Designing a minibinder for a MarR-type protein

The target is an HTH marR-type domain-containing protein from Thermodesulfobacteriota.

Target sequence: MRQIMKDSCSGETLLHLIGMTGQVMRSFADQWLRKYDLTLEQLLVLKQMDFESGQTQRMLCNAAVKSPANITRLLDRLENKKYVVRRKNPEDRRASLVFLTGEGLRIREEVREGFDEMRSELLKDIDEQKREQVSDVLRTIKKRIECVSVNKE

Starting binder sequence: QSLEEIEELMKQAAQDVLMFLMFGPDEEELKKKKNKEEVEEYEREFQEALERYQYYKSLYEEQKEELEEDQ

A model of the two together, with the target as the first chain:
């Protein structure tokens, strides 16, 4: 039984490992972001902002959130954390501009550095040639799956 | 679709975006890649993941607002 199943599923260990690694990475990513007390939407907004220039709420809605009410609540939370401030628009006093603060810039940079350190640790001792070989294998498998999926009726 | 189903789809789409942000190549790595087709494919896949997240997030908030108004 065990031998027959292994023979009939040649390559199953590789495909299974690919799937399980992906699941472990997704769970890890969720837990890792919580370390910074940021939601994905907050991170996307912070990554989009310029330190030196302000952006309107409409610009930020287009990038991360479509609901104006949701962007307002999101900005309230970021302002409460002191990551952003709202100031009067000198060209239109009816509209506010949202600016990244020094603390907002610091947390954005801290997250970026944390991602870099985490990736470096996960890839530690895996040289460039092995990375390229694995990448080529994964791309090949991905393309074959996509081809089969397109051709199904 | 129920609000719970939409929320689950939104969470899955959010994870897809987060996977790109955490594990994808940064701008410097993309500049080093010589294969233009590979870079374009990565950028397309990231944009598609972001658009899926934005779609389900918008749908979730719209349906949640409707339920709150009915109460």
């Amino acid at each position: 039984m065990r031998q027959i199943m292994k023979d009939s599923c040649s390559g199953e260990t590789l495909l299974h490992l690919i799937g399980m690694t992906g699941q472990v990475m997704r769970s890890f990513a969720d837990q890792w972001l919580r370390k910074y007390d940021l939601t994905l939407e907050q991170l996307l907004v912070l990554k989009q902002m310029d330190f030196e220039s302000g952006q309107t709420q409409r610009m930020l809605c287009n990038a991360a959130v479509k609901s104006p009410a949701n962007i307002t609540r999101l900005l309230d939370r970021l302002e409460n954390k002191k990551y952003v401030v709202r100031r009067k628009n000198p060209e239109d006093r009816r509209a506010s501009l949202v600016f990244l603060t020094g603390e907002g810039l610091r947390i954005r940079e801290e997250v970026r550095e944390g991602f870099d350190e985490m990736r470096s640790e996960l890839l530690k001792d895996i040289d460039e040639q092995k990375r390229e070989q694995v990448s080529d294998v994964l791309r090949t498998i991905k393309k074959r799956i996509e081809c089969v999926s397109v051709n199904k009726e | 679709q129920s609000l719970e189903e939409i929320e689950e789809l939104m969470k899955q789409a959010a994870q897809d975006v987060l996977m790109f942000l955490m594990f994808g190549p940064d701008e410097e790595e993309l500049k080093k890649k010589k294969n233009k087709e590979e870079v374009e494919e990565y950028e397309r896949e990231f944009q598609e993941a972001l658009e899926r997240y934005q779609y389900y997030k918008s749908l979730y908030e719209e349906q949640k607002e409707e339920l709150e108004e009915d109460q």

Every structure and binding outcome described here is a computational prediction, not a measurement.

What happens when the binder's first helix takes M19V+L21M+M22N+F23V? The mutant is far less likely to bind, by the model, and the starting design remains the running best. Originally, Met19 rests on target Met25 and Arg26, Leu21 on target Leu43 and Lys47, and Met22 and Phe23 on a hydrophobic patch that includes target Phe28, Trp32, Phe115 and Met118. The mutant cannot be placed reliably. Shorter or polar side chains probably cover this patch poorly, though no single substitution can be blamed.

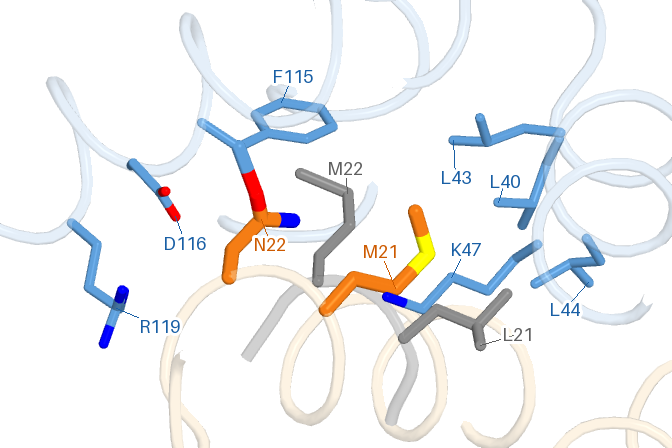
M22N and L21M near target Leu43, Lys47, Phe115 and Arg119, with old side chains gray, new ones orange and target residues blue. Each close-up shows one of several predicted models, with close polar atoms joined by dashes; the description keeps to bonds found in a majority of the models.

How does D16E+L18Y+L50P+Q54L, spanning the first and third helices, fare? The modelled interface deteriorates, so it is set aside. Glu16 loses the salt bridge Asp16 makes with target Arg26. Tyr18 keeps leucine's contacts with target Ala29 and Leu33 and adds Asp30 and Leu40, while Leu54 gains packing too. The lost charge pair, or proline's tendency to disrupt a helix, may outweigh these additions.

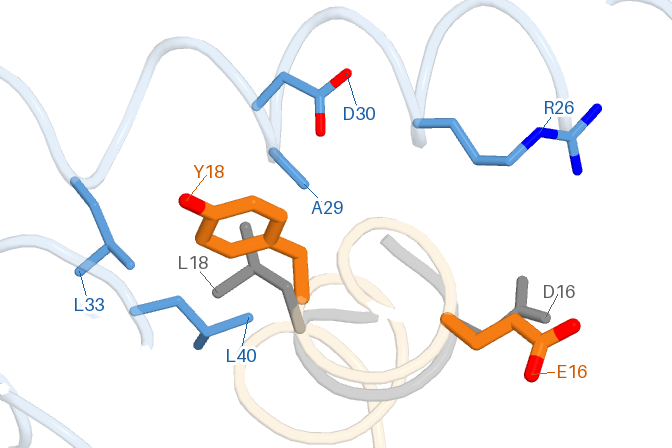
L18Y and D16E with target Arg26, Ala29, Asp30, Leu33 and Leu40.

What about E38A+Y53H, both in the third helix? Predicted affinity is essentially unchanged, and the starting design stays. Ala38 gives up a salt bridge to target Arg139, which therefore seems dispensable. His53 packs less than tyrosine but still touches target Leu40 and hydrogen bonds to target Glu41, suggesting that another polar ring can serve here.

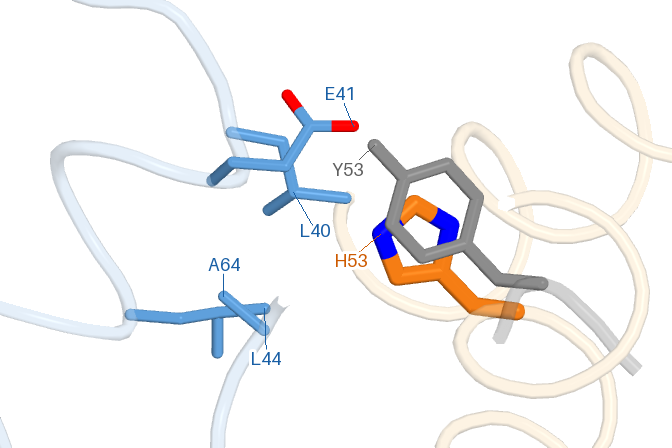
Y53H beside target Leu40, Glu41, Leu44 and Ala64.

Where does L18H+Y53N lead? It is expected to reduce affinity greatly, and no dependable complex emerges. Histidine brings polarity to Leu18's nonpolar contact with target Ala29 and Leu33, while asparagine lacks the ring and reach that Tyr53 uses against target Leu40 and Glu41. Either could be responsible.

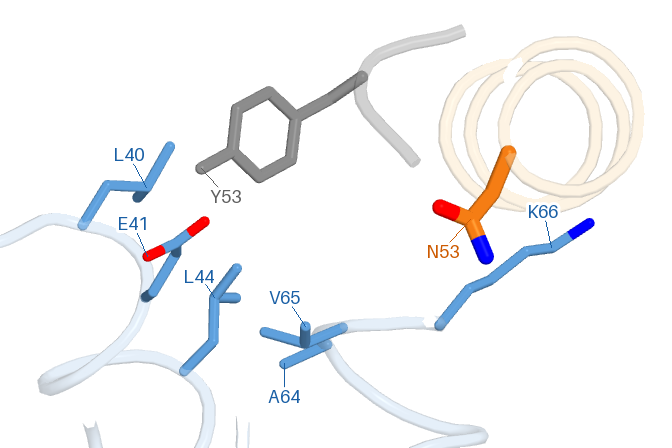
Y53N laid onto the earlier design's pose, near target Leu40, Glu41 and Leu44.

What does Q12F+G24T do, in the first helix and the loop after it? The modelled interface improves, and this mutant becomes the running best. Gln12 only grazes target Arg26, whereas Phe12 lies against it and forms a hydrogen bond through its backbone. An aromatic face suits arginine's flat, charged end. Thr24, like glycine, hardly reaches target Arg119, but nearby binder Asp26 gains a salt bridge to target Arg112. Phe12 offers the clearer explanation, though the two substitutions are not tested apart.

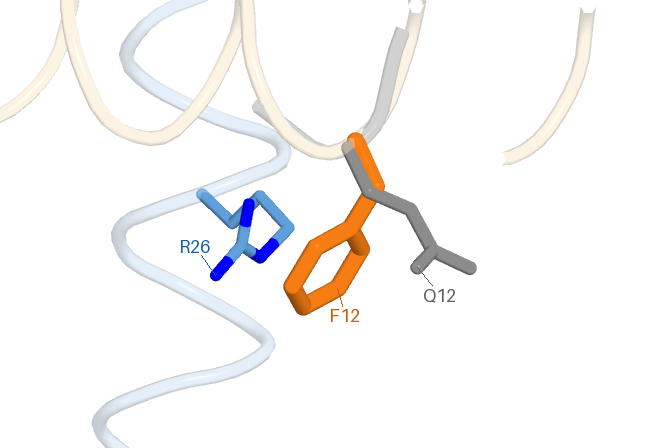
Q12F beside target Arg26.

With those substitutions carried forward, what is the effect of L21A+F46V? By the model, binding becomes less likely. Ala21 no longer reaches target Leu43 and Lys47 and only skims target Phe115, while Val46 loses phenylalanine's faint contact with target Leu44. Both replacements are nonpolar, so lost size is the likely problem.

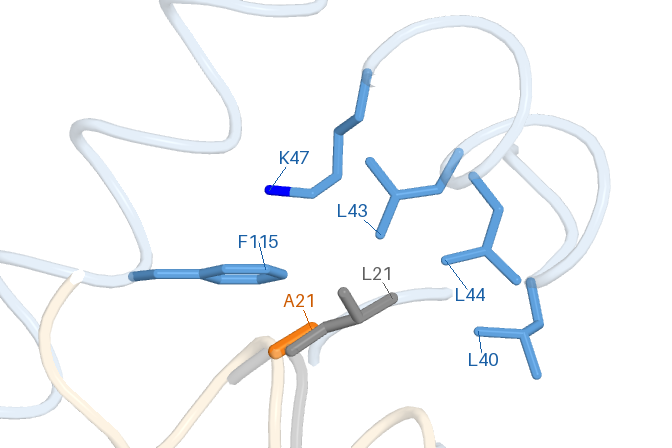
L21A among target Leu43, Leu44, Lys47 and Phe115.

How does the binder respond to F23D+F46L? Predicted affinity falls. Phe23 nestles among target Met25, Phe28, Ala29 and Met118, but Asp23 leaves them and merely brushes target Arg119. A short, charged side chain is costly to bury in such a patch, which probably matters more than position 46 losing its light touch on target Leu44.

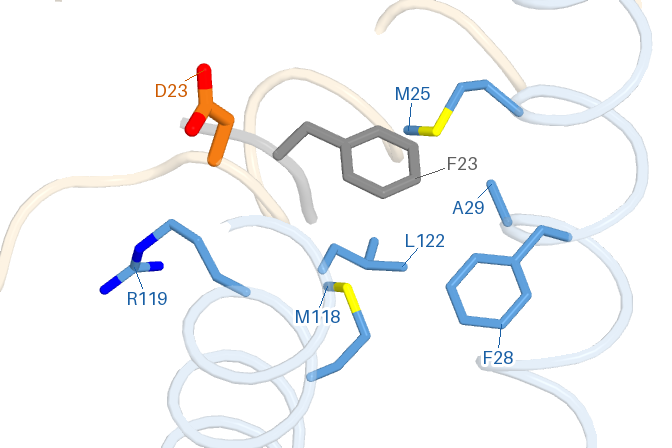
F23D with target Met25, Phe28, Ala29, Met118 and Arg119.

What if the end of the first helix takes M22F+F23L? This pair is expected to reduce affinity. Phe22 retains most of methionine's partners, exchanging target Trp32 for Leu122, but Leu23 holds only target Met25, letting go of Phe28, Ala29 and Met118. Hydrophobicity alone seems insufficient: the patch appears to fit a flexible chain at 22 and a broad ring at 23.

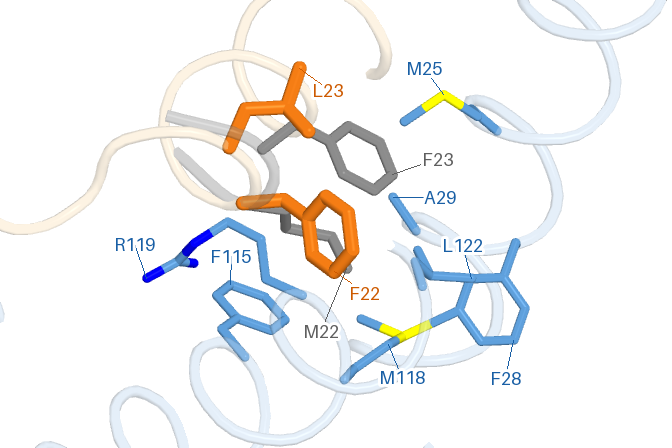
M22F and F23L with target Met25, Phe28, Phe115, Met118 and Leu122.

What comes of D16Y+E45M+Y53E+Q54M? The modelled interface deteriorates sharply. Tyr16 forfeits the salt bridge to target Arg26, and Met54 loses glutamine's hydrogen bond to the backbone of target Ala64. Glu53 puts a negative charge beside target Glu41, where tyrosine supplies packing and a hydrogen bond. Repulsion and lost polar partners plausibly add up, while position 45 has little contact to lose.

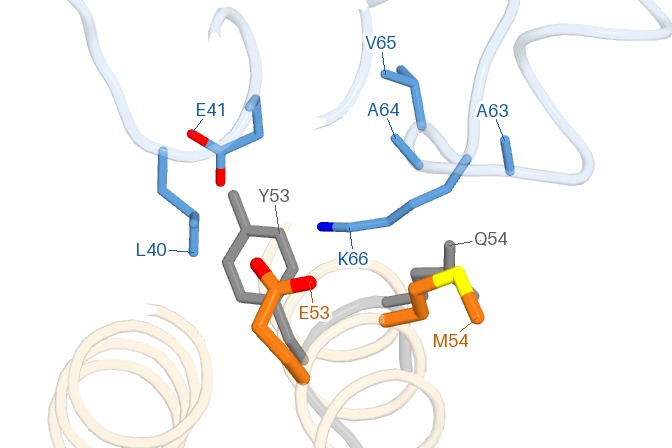
Q54M and Y53E near target Leu40, Glu41, Ala64 and Lys66.

How does Q15E+L50F+Y53E+E61S compare with the running best? It is much less likely to bind, by the model, which finds no convincing placement. Gln15 normally hydrogen bonds to target Asp30, and Tyr53 to target Glu41, so both new glutamates would face acids. That suggests repulsion, although the substitutions at the lightly engaged positions 50 and 61 may contribute.

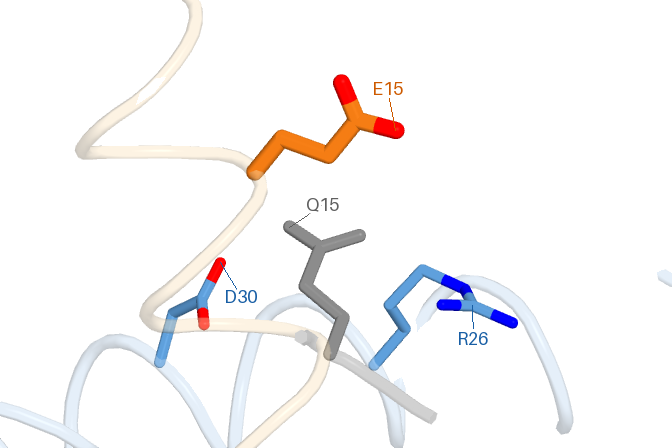
Q15E laid onto the earlier design's pose, beside target Arg26 and Asp30.

What would you expect from M22Q+E45F+K57L+E61F? Predicted affinity drops steeply, leaving the bound arrangement uncertain. Glutamine is close to methionine in size, but would put an amide where Met22 meets target Trp32, Phe115 and Met118. Leu57 cannot reproduce lysine's salt bridge to target Glu41. Phenylalanines at the fringe positions 45 and 61 evidently do not compensate.

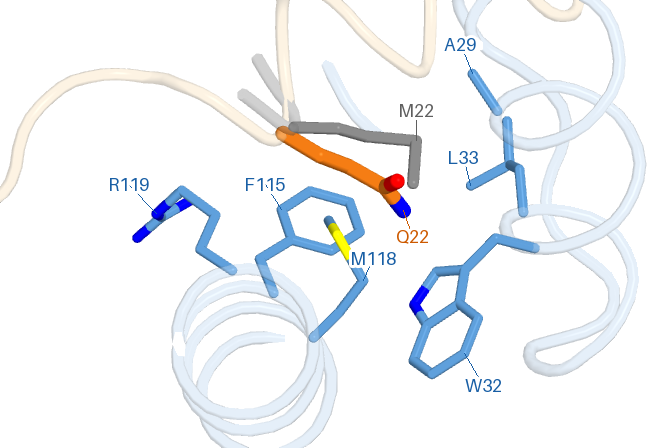
M22Q overlaid on the earlier design's pose, among target Ala29, Trp32, Phe115 and Met118.

And from A14M+Q15N+L18N+E61P? The modelled interface deteriorates. Met14 gains packing on target Leu40, but Asn15 engages target Arg26 without reaching Asp30, and Asn18 keeps only a trace of leucine's contact with target Ala29 and Leu33. Those losses may explain the result, along with possible strain from Pro61 in the third helix.

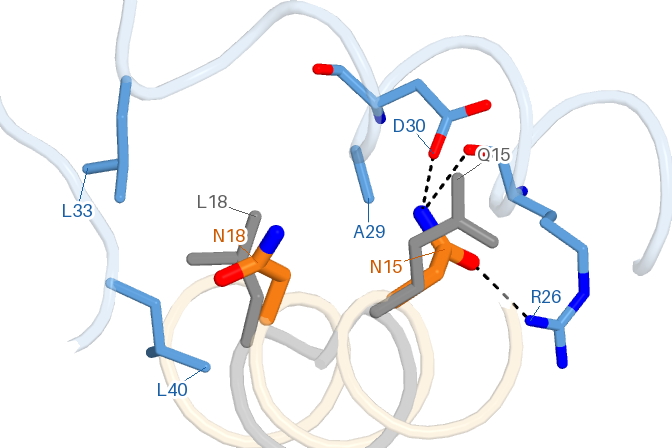
Q15N and L18N with target Arg26, Ala29, Asp30 and Leu33.

How does M22R+K57Y turn out? Binding becomes far less likely, by the model, with no trustworthy structure to inspect. Arg22 would carry a charge into methionine's hydrophobic site, and Tyr57 removes the charge that pairs with target Glu41. Burying arginine seems the larger cost, but this mutant cannot separate the two.

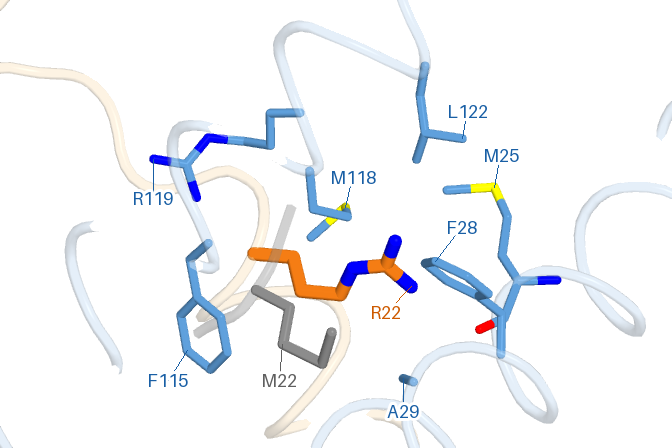
M22R laid onto the earlier design's pose, near target Phe28, Phe115, Met118 and Arg119.

What follows from F12Y+D16I+F23H+Q54D? The combination is expected to reduce affinity severely, and its position on the target is unresolved. Ile16 cannot form a salt bridge with target Arg26, His23 is more polar than the ring it replaces in the hydrophobic patch, and Asp54 cannot donate glutamine's hydrogen bond to target Ala64. Tyr12 at least preserves an aromatic ring.

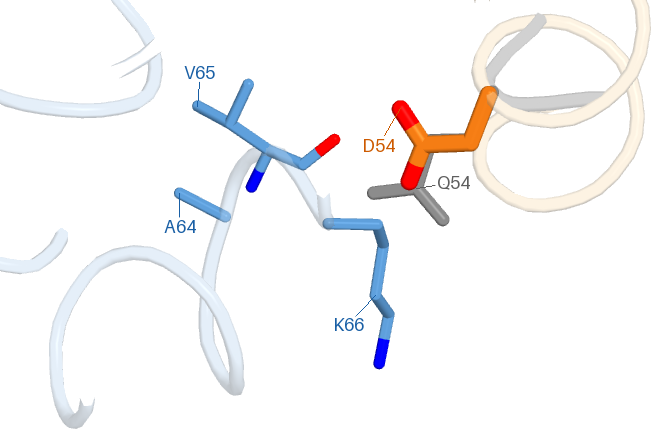
Q54D overlaid on the earlier design's pose, beside target Ala64, Val65 and Lys66.

What does A14G+K57S+E66A+E69A change? The modelled interface holds about level, and the running best is retained. Ser57 trades the salt bridge with target Glu41 for a hydrogen bond to target Lys66. Gly14, like alanine, scarcely meets target Leu40, and binder positions 66 and 69 have no stable partners. Lys57 thus looks replaceable, pointing toward Met22 as the costlier loss in the earlier mutants that change both.

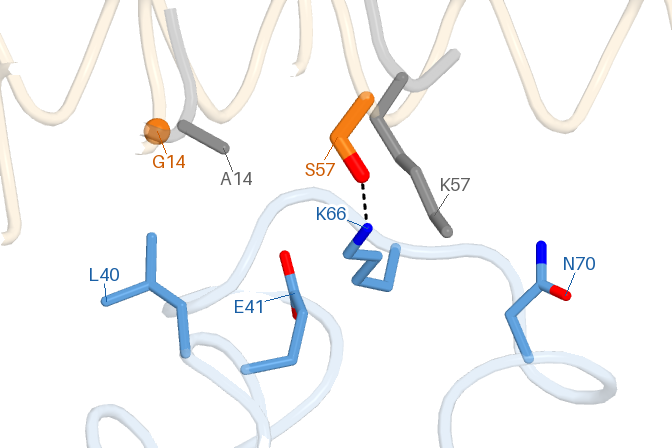
K57S and A14G with target Leu40, Glu41, Lys66 and Asn70.

Where does F12L+L18E+M22R+Q54H leave the binder? It is far less likely to bind, by the model, and has no well-defined bound position. Leu18 and Met22 both rest on nonpolar surface around target Ala29, so charging them is a probable cause. Losing Phe12's ring against target Arg26, or altering Gln54 beside target Lys66, could add to it.

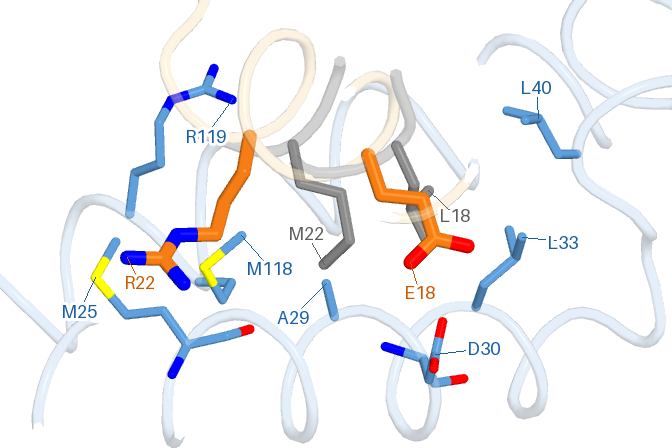
M22R and L18E laid onto the earlier design's pose, near target Ala29, Asp30, Leu33 and Met118.

What is the result of F12H+Q15M+D26F+E61S? Expected affinity declines. His12 loses hold of target Arg26, and Met15 still lies against target Arg26 and Asp30 but lacks glutamine's hydrogen bond. In the binder's loop, Phe26 contacts target Lys47 and Arg112 without aspartate's salt bridge. Packing alone may be a poor exchange at these charged sites.

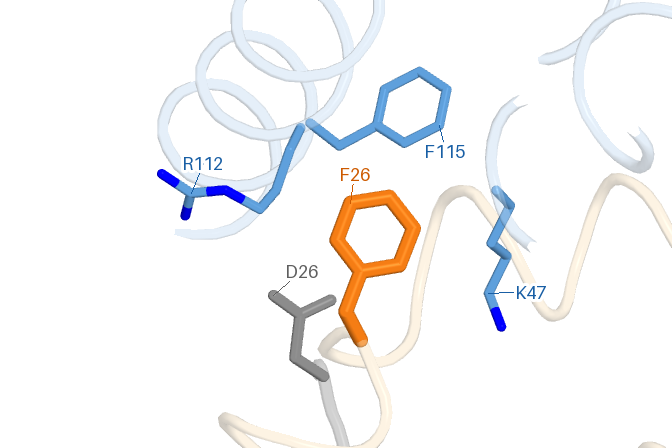
D26F near target Lys47, Arg112 and Phe115.

How about E7R+F12Y in the first helix? Predicted affinity stays much the same, and neither substitution is kept. Position 7 has no lasting target contact either way. Tyr12 preserves phenylalanine's interactions with target Arg26 and adds a hydrogen bond, while binder Asp26 loses its salt bridge to target Arg112. Either ring appears suitable at 12.

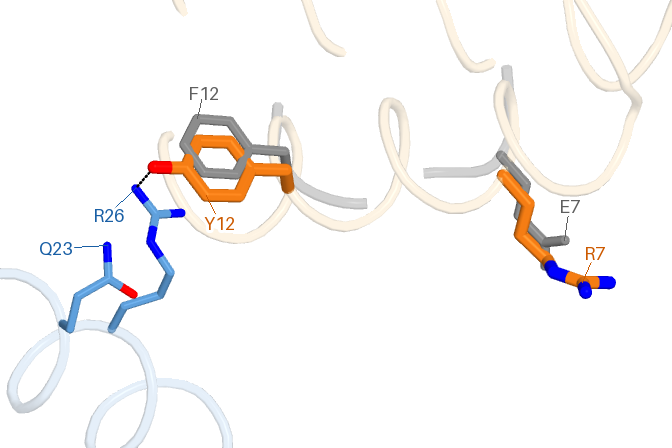
F12Y and E7R with target Gln23 and Arg26.

What happens with Q1M+M10K+E29D+A49L? It is expected to enhance affinity and becomes the running best. Positions 1, 10 and 49 have no stable target contact before or after, and Asp29 in the second helix, like glutamate, sits near the similarly charged target Asp116. These contacts do not explain the gain. An indirect adjustment is possible: binder Met22 now reaches target Phe28, binder Phe46 settles on target Leu44, and binder Asp26 moves its salt bridge from target Arg112 to Lys47.

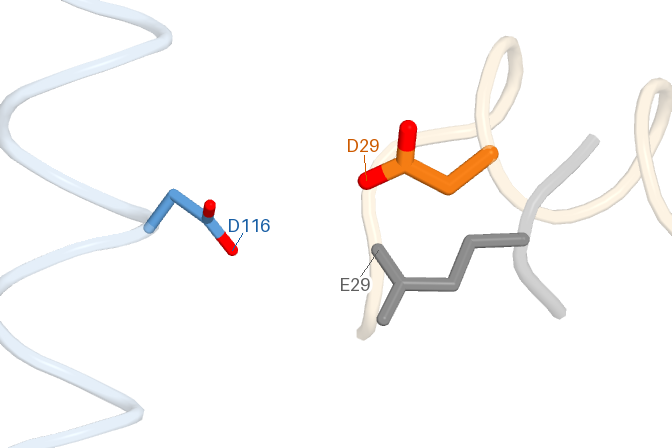
E29D beside target Asp116.

This mutant is the best design overall, carrying Q1M+M10K+Q12F+G24T+E29D+A49L. Its interface is confidently predicted, and by the model it is far more likely to bind than the starting design.

Final binder sequence: MSLEEIEELKKFAAQDVLMFLMFTPDEEDLKKKKNKEEVEEYEREFQELLERYQYYKSLYEEQKEELEEDQ

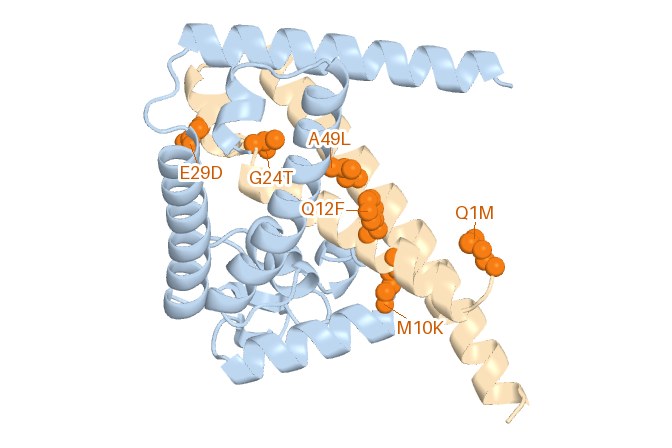
The whole final complex, with the target pale blue, the binder pale orange and side chains that differ from the start as orange spheres.

For this target, the predictions favor a first helix with a well-fitted hydrophobic face: Leu18 against target Ala29 and Leu33, Met19 against target Met25, a sizeable nonpolar side chain at 21, and flexible Met22 beside aromatic Phe23 in the patch around target Phe28, Trp32, Phe115 and Met118. Around target Arg26 they favor phenylalanine or tyrosine at 12, aspartate at 16, and glutamine at 15, which also reaches target Asp30. They further favor an acid at binder position 26 near target Lys47 and Arg112, and a hydrogen-bonding ring at 53 facing target Glu41. They disfavor charged or small polar residues at 18, 22 and 23, and acids at 15 or 53. Because every mutant combines substitutions, each of these preferences is an inference from the pattern as a whole.